Tryptophan gives this binding site its character: the broad, flat side chain recurs along the groove, with acidic and basic residues set between its copies. The site belongs to a tetratricopeptide repeat-containing protein from Actinomycetes, and such helical repeats commonly serve as docking surfaces for other proteins. The binder is a 65-residue minibinder, with two helices and flexible ends.

Target sequence: PVRERVLGAEHPDTLVTRNNLAWWTGSAGDGVAARDQLAALLPVRERVLGAEHPDTLVTRNNLAWWTGSAGDGAAARDQYAALLPVRERVLGAEHPDTLSTRHGLAEWTGSAGDGAAARDQYAALLPVQERVLGAEHPHTLSTRHNLAEWTGSAGDGVAARDQYAALLPVRERVLGAEHPHTLTTRHGLAWWTGSAGDVVAAREQLAALLPVQERVLGAKHPDTLSTRQSLAWWKTRKAGRR
Starting binder sequence: MKALSPRYRRIAERARRNAAEVLREIASGLLSEEEVEEAREHLAAAEELLATIGLYYDLSTGYPQ

Modelled complex:
């Protein structure tokens, strides 16, 4: 082709660096900056590589994530919904990057207010991840966790409790009993145990979890504060209280 | 402004709804003295959680810690 190459600043390797720096910017806590950096990068990658180049699609995927994290969950959902068919065509329906887009779509669909759709999207994703990635792959286990959470949020707290109960021993074995993701599964199990009607068990489970989180994460860590708040909530939910 | 995961957004929303419920229960005048103390403990825990998370959520109103 006769397309003129742009020096250094638009070299594909430089654009990879810009994409990765934006991701790290958001991971360090500045999601608005991450979104803005990816929004600026996207048209450059589209021009240099083409709109459907796999690396351009990575930037679209990352932009959707940080769009939602910066506060616009409905826009994030719409961005993932638009990206998914492109990745399915370009990479294939079972490509790990396509599955990543399905995960993002499910999560931001729920965050935008449609918990039943999020549950259904995670339920459809799970068997594909089990086959392609394996039943104990971190992304498969994350999908099981999110399916349980959205199942409960969609109104089926008994099913959510049972899903968390089945997941917990797997995460304990694969990640360890004190791994942060194992602890979030313990919290989910306790919450939906209470929601399913067993307030005493919920309080006992949260009371047992709290000192572990205080030691591992610190007393002021948001997950520790969430457990403390949940324990306090279930203390207010005695039999006969309105 | 820090990024706030979908999980923490859900935690904050639930905490707000539950705090509102407890406030209505206190206002009803029907709680025992012990129940009011439990409700106050919950509200204190919810406030600390929301303040920690809410610094990231409440950017449009401009009242960070």
């Amino acid at each position: 082709p006769v397309r003129e190459r742009v020096l250094g600043a638009e070299h594909p390797d430089t654009l990879v660096t810009r994409n990765n720096l934006a991701w790290w910017t958001g991971s360090a806590g500045d999601g608005v900056a991450a979104r803005d950096q990816l929004a600026a990068l996207l048209p450059v990658r589209e021009r240099v590589l083409g709109a459907e180049h796999p690396d351009t699609l990575v930037t679209r995927n990352n932009l959707a994530w940080w769009t939602g994290s910066a506060g616009d969950g409905a826009a994030a959902r719409d961005q993932y919904a638009a990206l998914l068919p492109v990745r399915e065509r370009v990479l294939g329906a079972e490509h790990p990057d396509t599955l990543s887009t399905r995960h993002g779509l499910a999560e931001w669909t729920g965050s935008a207010g449609d918990g039943a759709a999020a549950r259904d999207q995670y339920a459809a994703l799970l068997p594909v991840q089990e086959r392609v990635l394996g039943a104990e792959h971190p992304h498969t286990l994350s999908t099981r966790h999110n399916l349980a959470e959205w199942t409960g949020s969609a109104g089926d707290g008994v099913a959510a409790r049972d899903q968390y109960a089945a997941l917990l021993p797997v995460r304990e074995r694969v990640l360890g009993a004190e791994h942060p993701h194992t602890l979030t599964t313990r919290h989910g199990l306790a919450w939906w145990t209470g929601s399913a009607g067993d307030v005493v068990a919920a309080r006992e489970q949260l009371a047992a979890l709290l000192p572990v989180q205080e030691r591992v994460l610190g007393a002021k860590h948001p997950d520790t504060l969430s457990t403390r708040q949940s324990l306090a909530w279930w203390k207010t939910r005695k039999a006969g209280r309105r | 402004m820090k990024a706030l995961s979908p999980r923490y957004r859900r935690i904050a929303e639930r905490a707000r709804r539950n705090a509102a419920e407890v406030l209505r229960e206190i206002a009803s005048g029907l709680l025992s003295e012990e129940e009011v103390e439990e409700a106050r403990e919950h509200l204190a825990a919810a406030e600390e959680l929301l303040a920690t998370i809410g610094l990231y959520y409440d950017l449009s109103t401009g009242y960070p810690q």

Take Trp233 of the target as a landmark. In the starting model, binder residues Asn18 and Val22 on helix 1 and His42 on helix 2 all rest against it. Further along helix 1, binder Arg7, Arg10 and Arg14 form salt bridges with target Asp223, Glu107 and Glu149. Try to guess each answer below before reading on. All structures and outcomes here are computed, scored at the interface by a structure prediction model, and no experiment has confirmed them.

How would you classify the mutant with asparagine in place of Thr52: affinity-enhancing, affinity-reducing or neutral toward the target? Predicted affinity-enhancing, by a plain margin. Binder residue 52 sits on helix 2, where both threonine and asparagine lie against target Leu225. The direct contact is therefore unchanged and doesn't explain the gain. Elsewhere, binder Tyr56 now meets His221, Tyr57 meets Ser27, and Gln65 hydrogen-bonds to Arg87. Asn52 is carried forward into the reference.

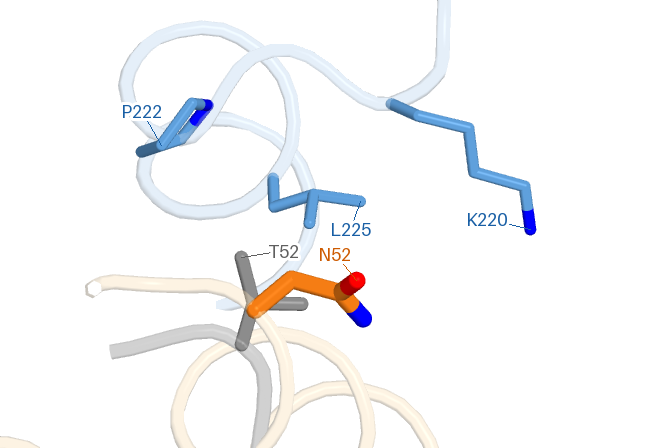
Asparagine (orange) in place of binder Thr52 (gray), with target Lys220, Pro222 and Leu225 in blue. Throughout, dashed lines are the polar contacts of just the one model drawn; a bond that most other predictions lack is treated as absent in the text.

Is tyrosine in place of Pro6 a gain-of-affinity mutation? No, it is predicted to reduce affinity. Pro6 is on helix 1, against target Trp65, Glu107 and Trp108, and tyrosine touches the same three. The losses are elsewhere: binder Ala3 leaves Ser69, Glu35 loses its salt bridge with Lys238, and Tyr57 leaves Ser27, while Ser60 gains His181. Perhaps the larger side chain fits this spot less easily than compact proline. The reference keeps Pro6.

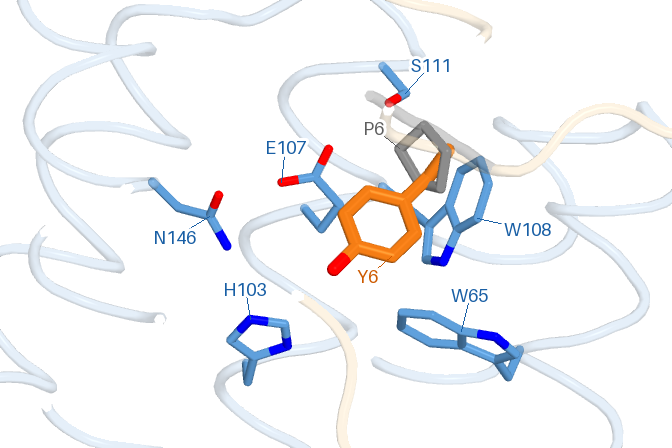
Tyrosine in place of binder Pro6, with target Trp65, His103, Glu107, Trp108, Ser111 and Asn146.

A colleague thinks that the mutant with aspartate in place of Asn18 binds the target more poorly than the reference. Is that true? Yes, your colleague is right as far as the prediction goes, and the drop is large. Asn18, on helix 1, lies against target Trp233, and aspartate still does. What changes is charge: a neutral polar group becomes a negative one, with no positive target partner among its contacts. That may be the cost. Asn18 stays.

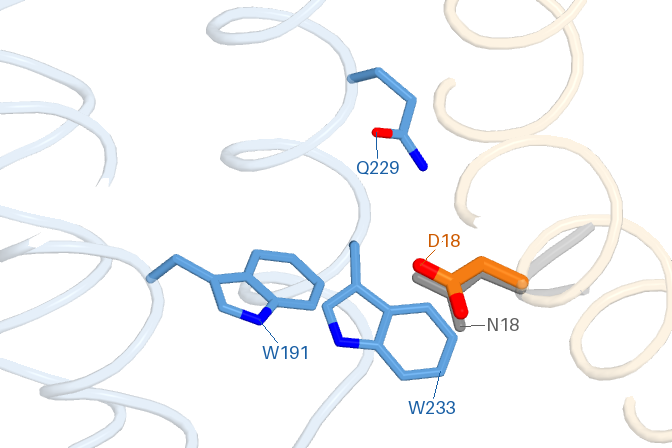
Aspartate in place of binder Asn18, with target Trp191, Gln229 and Trp233.

Suppose someone swapped in three mutations together: tyrosine for Arg7, alanine for Glu41 and phenylalanine for Leu55. Would that be an upgrade for binding? No, a predicted downgrade. On helix 1, Arg7 touches target Thr184 and forms a salt bridge with Asp223; tyrosine keeps the first contact and loses the second. Glu41 on helix 2 and Leu55 in the loop only graze Ala232 and Lys220, and their replacements hold neither. Binder Gln65 also loses Val58 and Arg87, while Glu38 gains salt bridges with Lys238 and Arg241. The lost charge pair at Arg7 is a likely contributor, but this mutant can't separate the three mutations. None is kept.

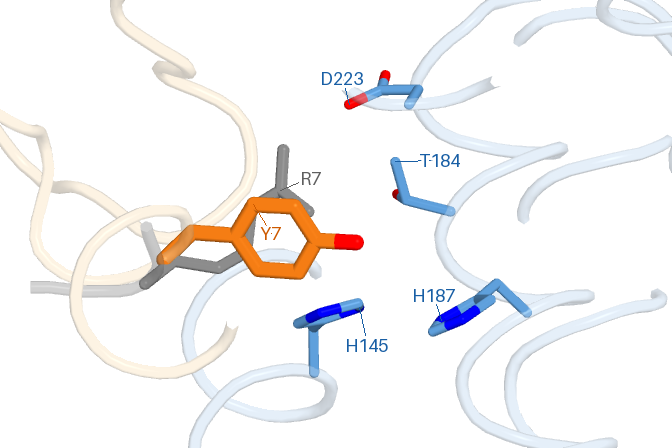
Tyrosine in place of binder Arg7, with target His145, Thr184, His187 and Asp223.

Will the target be bound less tightly after asparagine replaces Arg7, this time alone? Yes, less tightly, according to the model. Asparagine loses both Thr184 and the salt bridge with Asp223, and merely brushes target Glu107. Since asparagine carries no charge, it can't replace the ion pair, which probably accounts for at least part of the loss. Binder Glu35 also gives up its salt bridge with Lys238, while Ser60 gains His181. Arg7 remains in the reference.

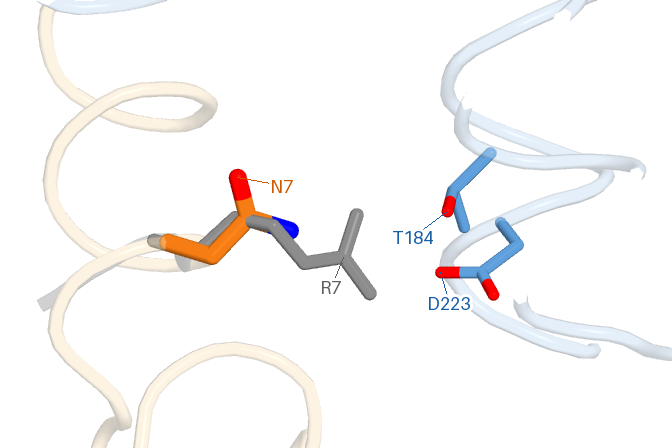
Asparagine in place of binder Arg7, with target Thr184 and Asp223.

True or false: the mutant with tyrosine in place of Val22 binds the target less tightly than the reference does? True; it is predicted to bind far less tightly. Val22 is on helix 1, against Trp233. Tyrosine keeps that contact and even adds a hydrogen bond to the tryptophan's backbone. Yet binder His42, across on helix 2, loses its hydrogen bond and packing with Gln229, and its contact with Trp233. The bulkier ring may be crowding out its neighbor. Val22 stays.

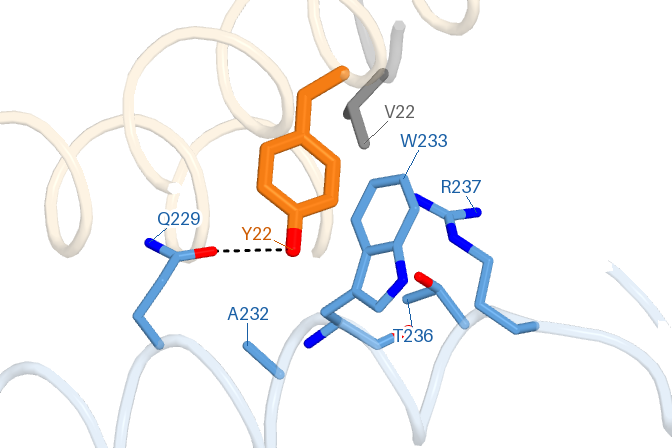
Tyrosine in place of binder Val22, with target Gln229, Ala232, Trp233, Thr236 and Arg237.

How would you classify phenylalanine in place of Gln65, at the very end of the chain? Predicted neutral. In the reference, Gln65 touches target Val58, Asn61 and Asn62, hydrogen-bonds to Arg87 and Ser100, and makes a backbone hydrogen bond to Asn19. Phenylalanine gives these up and settles against Trp23 and Trp24. Aromatic contact with the tryptophans may roughly repay the lost polar contacts. Gln65 is retained.

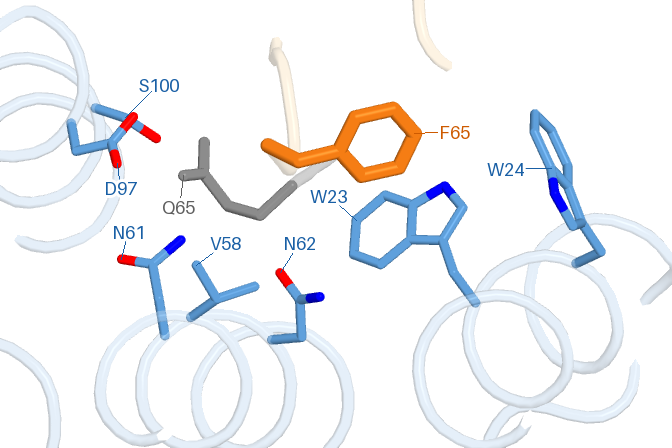
Phenylalanine in place of binder Gln65, with target Trp23, Trp24, Val58, Asn61, Asn62, Asp97 and Ser100.

Is phenylalanine in place of Asn52 a gain-of-affinity mutation? No, it is predicted to reduce affinity, and by a lot. Asn52 touches only Leu225; phenylalanine reaches Lys220, Pro222 and Leu225. More contact at this position does not mean a better complex here. The whole pose shifts, and binder Ala3 loses Gly31 while Tyr56 loses His221 and Pro222. The larger side chain may be forcing that shift. Asn52 stays in the reference.

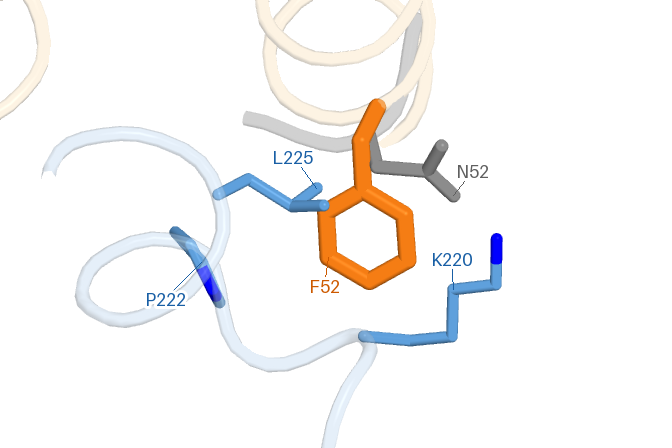
Phenylalanine in place of binder Asn52, with target Lys220, Pro222 and Leu225.

Your colleague now expects the mutant with tyrosine in place of Asn18 to bind more poorly than the reference. Do you agree? Yes, the colleague's view matches the prediction, and the loss is again large. Asn18 lies against Trp233, but for tyrosine the model settles on no reliable placement, so there are no new contacts to interpret. Tyrosine is much larger than asparagine, and poor fit is a reasonable guess. Asn18 remains.

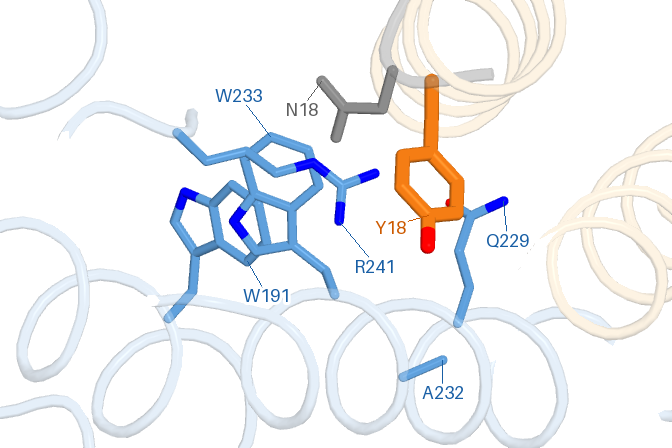
Tyrosine in place of binder Asn18, with target Trp191, Gln229, Ala232, Trp233 and Arg241.

Suppose someone swapped in valine for Ala46. Would that be an upgrade? Yes, a plain upgrade by prediction. On helix 2, Ala46 only skims target Gln229, whereas valine sits firmly against it. Binder His42 gives up its own packing on Gln229. The slightly larger nonpolar side chain probably helps by filling space alanine leaves open. Val46 joins Asn52 in the reference.

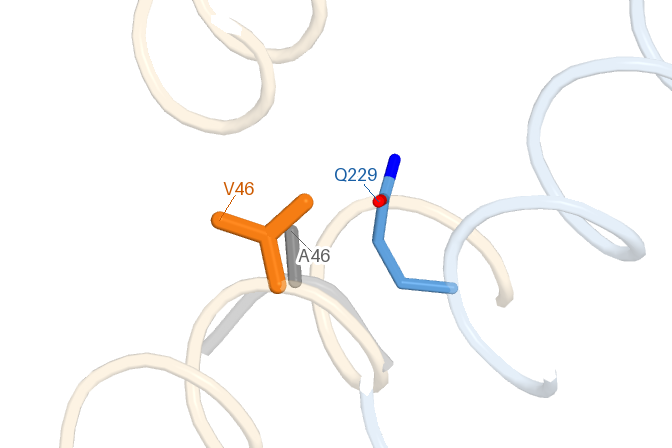
Valine in place of binder Ala46, with target Gln229.

Will the target be bound less tightly after aspartate replaces Gly62? No, about equally tightly, the model suggests. Gly62 lies in the C-terminal loop and just grazes Trp65; aspartate just grazes His103 instead. With so little contact on either side, a small effect is unsurprising. Gly62 is kept.

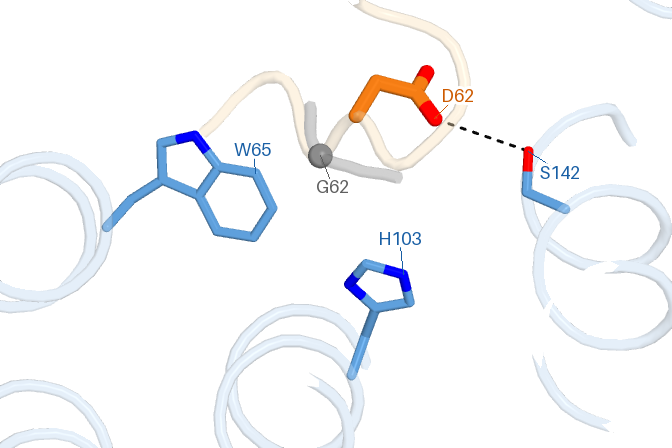
Aspartate in place of binder Gly62, with target Trp65, His103 and Ser142.

True or false: the mutant combining phenylalanine for Leu59, glycine for Thr61 and aspartate for Gly62 binds less tightly than the reference? False; predicted binding is roughly equal. All three sit in the same loop. Phe59 makes firmer contact with Ser27 than Leu59 does, Gly61 loses the backbone hydrogen bond that Thr61 makes to His103, and Asp62 only brushes Trp65 and His139. Binder Tyr57 also leaves Ser69. Gains and losses may cancel, but the separate effects can't be read here. The reference is unchanged.

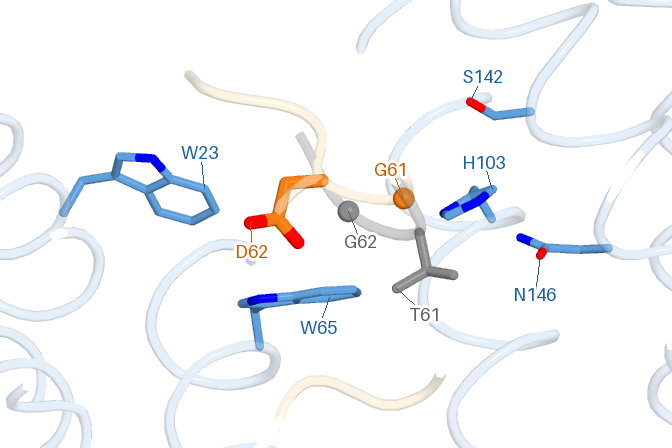
Glycine in place of binder Thr61 and aspartate in place of Gly62, with target Trp23, Trp65, His103, Ser142 and Asn146.

How would you classify the mutant carrying alanine for Val22, arginine for Leu23 and phenylalanine for Gln65? Predicted affinity-enhancing, by a plain margin. Alanine gives up Val22's contact with Trp233, and residue 23 has no lasting target contact before or after. At the chain end, Gln65 touches Val58, while phenylalanine lies against Asn20 and Trp23. His42 loses its hydrogen bond to Gln229. The new aromatic contact may help, yet phenylalanine at 65 alone is neutral in the earlier reference, so the credit stays with the trio. All three mutations are carried forward.

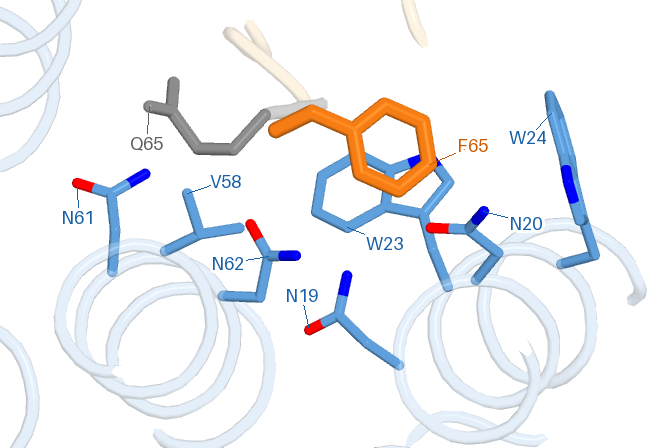
Phenylalanine in place of binder Gln65, with target Asn19, Asn20, Trp23, Trp24, Val58, Asn61 and Asn62.

Is aspartate in place of Glu41 a gain-of-affinity mutation? No, predicted affinity is essentially unchanged. Glu41, on helix 2, merely grazes Ala232, and the shorter aspartate doesn't hold even that. The negative charge is the same. Binder Phe65 loses its contact with Trp23, without a visible penalty in the ranking. Glu41 stays.

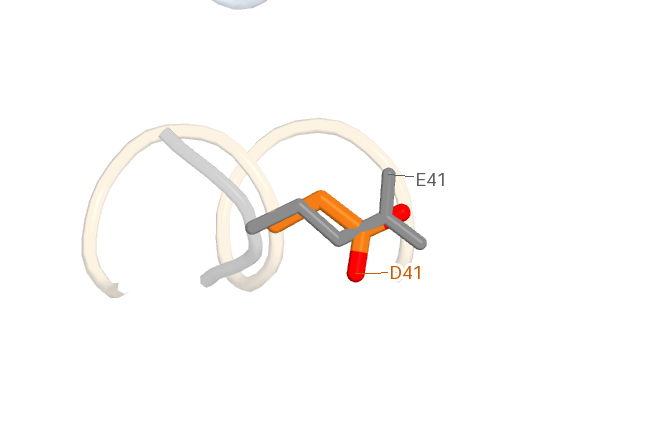
Aspartate in place of binder Glu41, with no target residue close enough to be drawn.

Does the mutant with glutamine for Lys2, phenylalanine for Leu59 and methionine for Phe65 bind more poorly than the reference, as your colleague supposes? No, binding is predicted to be comparable. Gln2 skims Gly29 just as Lys2 does, Phe59 gains firmer contact with Ser27, and Met65 keeps Trp23 while trading Asn20 for Val58. His42 regains a hydrogen bond to Gln229. Methionine is also large and nonpolar, which may be why the chain end tolerates it, though the three effects remain unseparated. None is adopted.

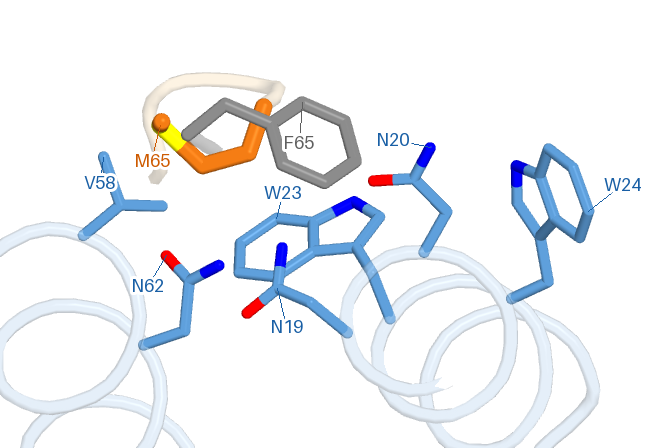
Methionine in place of binder Phe65, with target Asn19, Asn20, Trp23, Trp24, Val58 and Asn62.

The overall best is therefore the reference carrying Asn52, Val46, Ala22, Arg23 and Phe65, predicted to be far better than the starting design.

Final binder sequence: MKALSPRYRRIAERARRNAAEARREIASGLLSEEEVEEAREHLAAVEELLANIGLYYDLSTGYPF

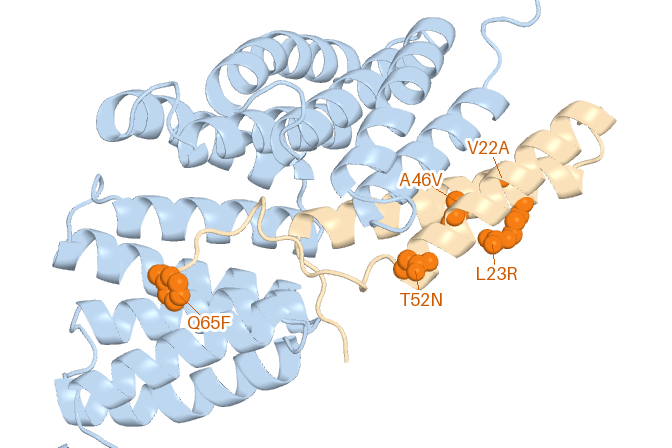
The whole final complex, with the target in pale blue, the binder in pale orange and the side chains that differ from the start as orange spheres.

What does this target want from a binder? The predictions favor keeping a positive charge at position 7, facing target Asp223: both uncharged replacements lose, though one comes in company. Arg10 and Arg14 make similar pairs with Glu107 and Glu149, but they are never varied here, so their importance is only inferred. Position 6 favors compact proline over tyrosine beside Trp65 and Trp108.

Near Trp233, position 18 favors a neutral, modest-sized polar side chain; avoid negative charge or a large ring. Position 22 disfavors tyrosine, while alanine is acceptable within a winning trio. On helix 2, position 46 favors small, nonpolar valine against Gln229, and position 52 favors asparagine over threonine and especially over phenylalanine. At position 65, glutamine, phenylalanine and methionine all appear workable, with phenylalanine in the best design. Positions 41 and 62 tolerate aspartate, so they offer little leverage in these tests. Above all, don't judge a mutation by its added contacts alone: check whether its neighbors keep theirs.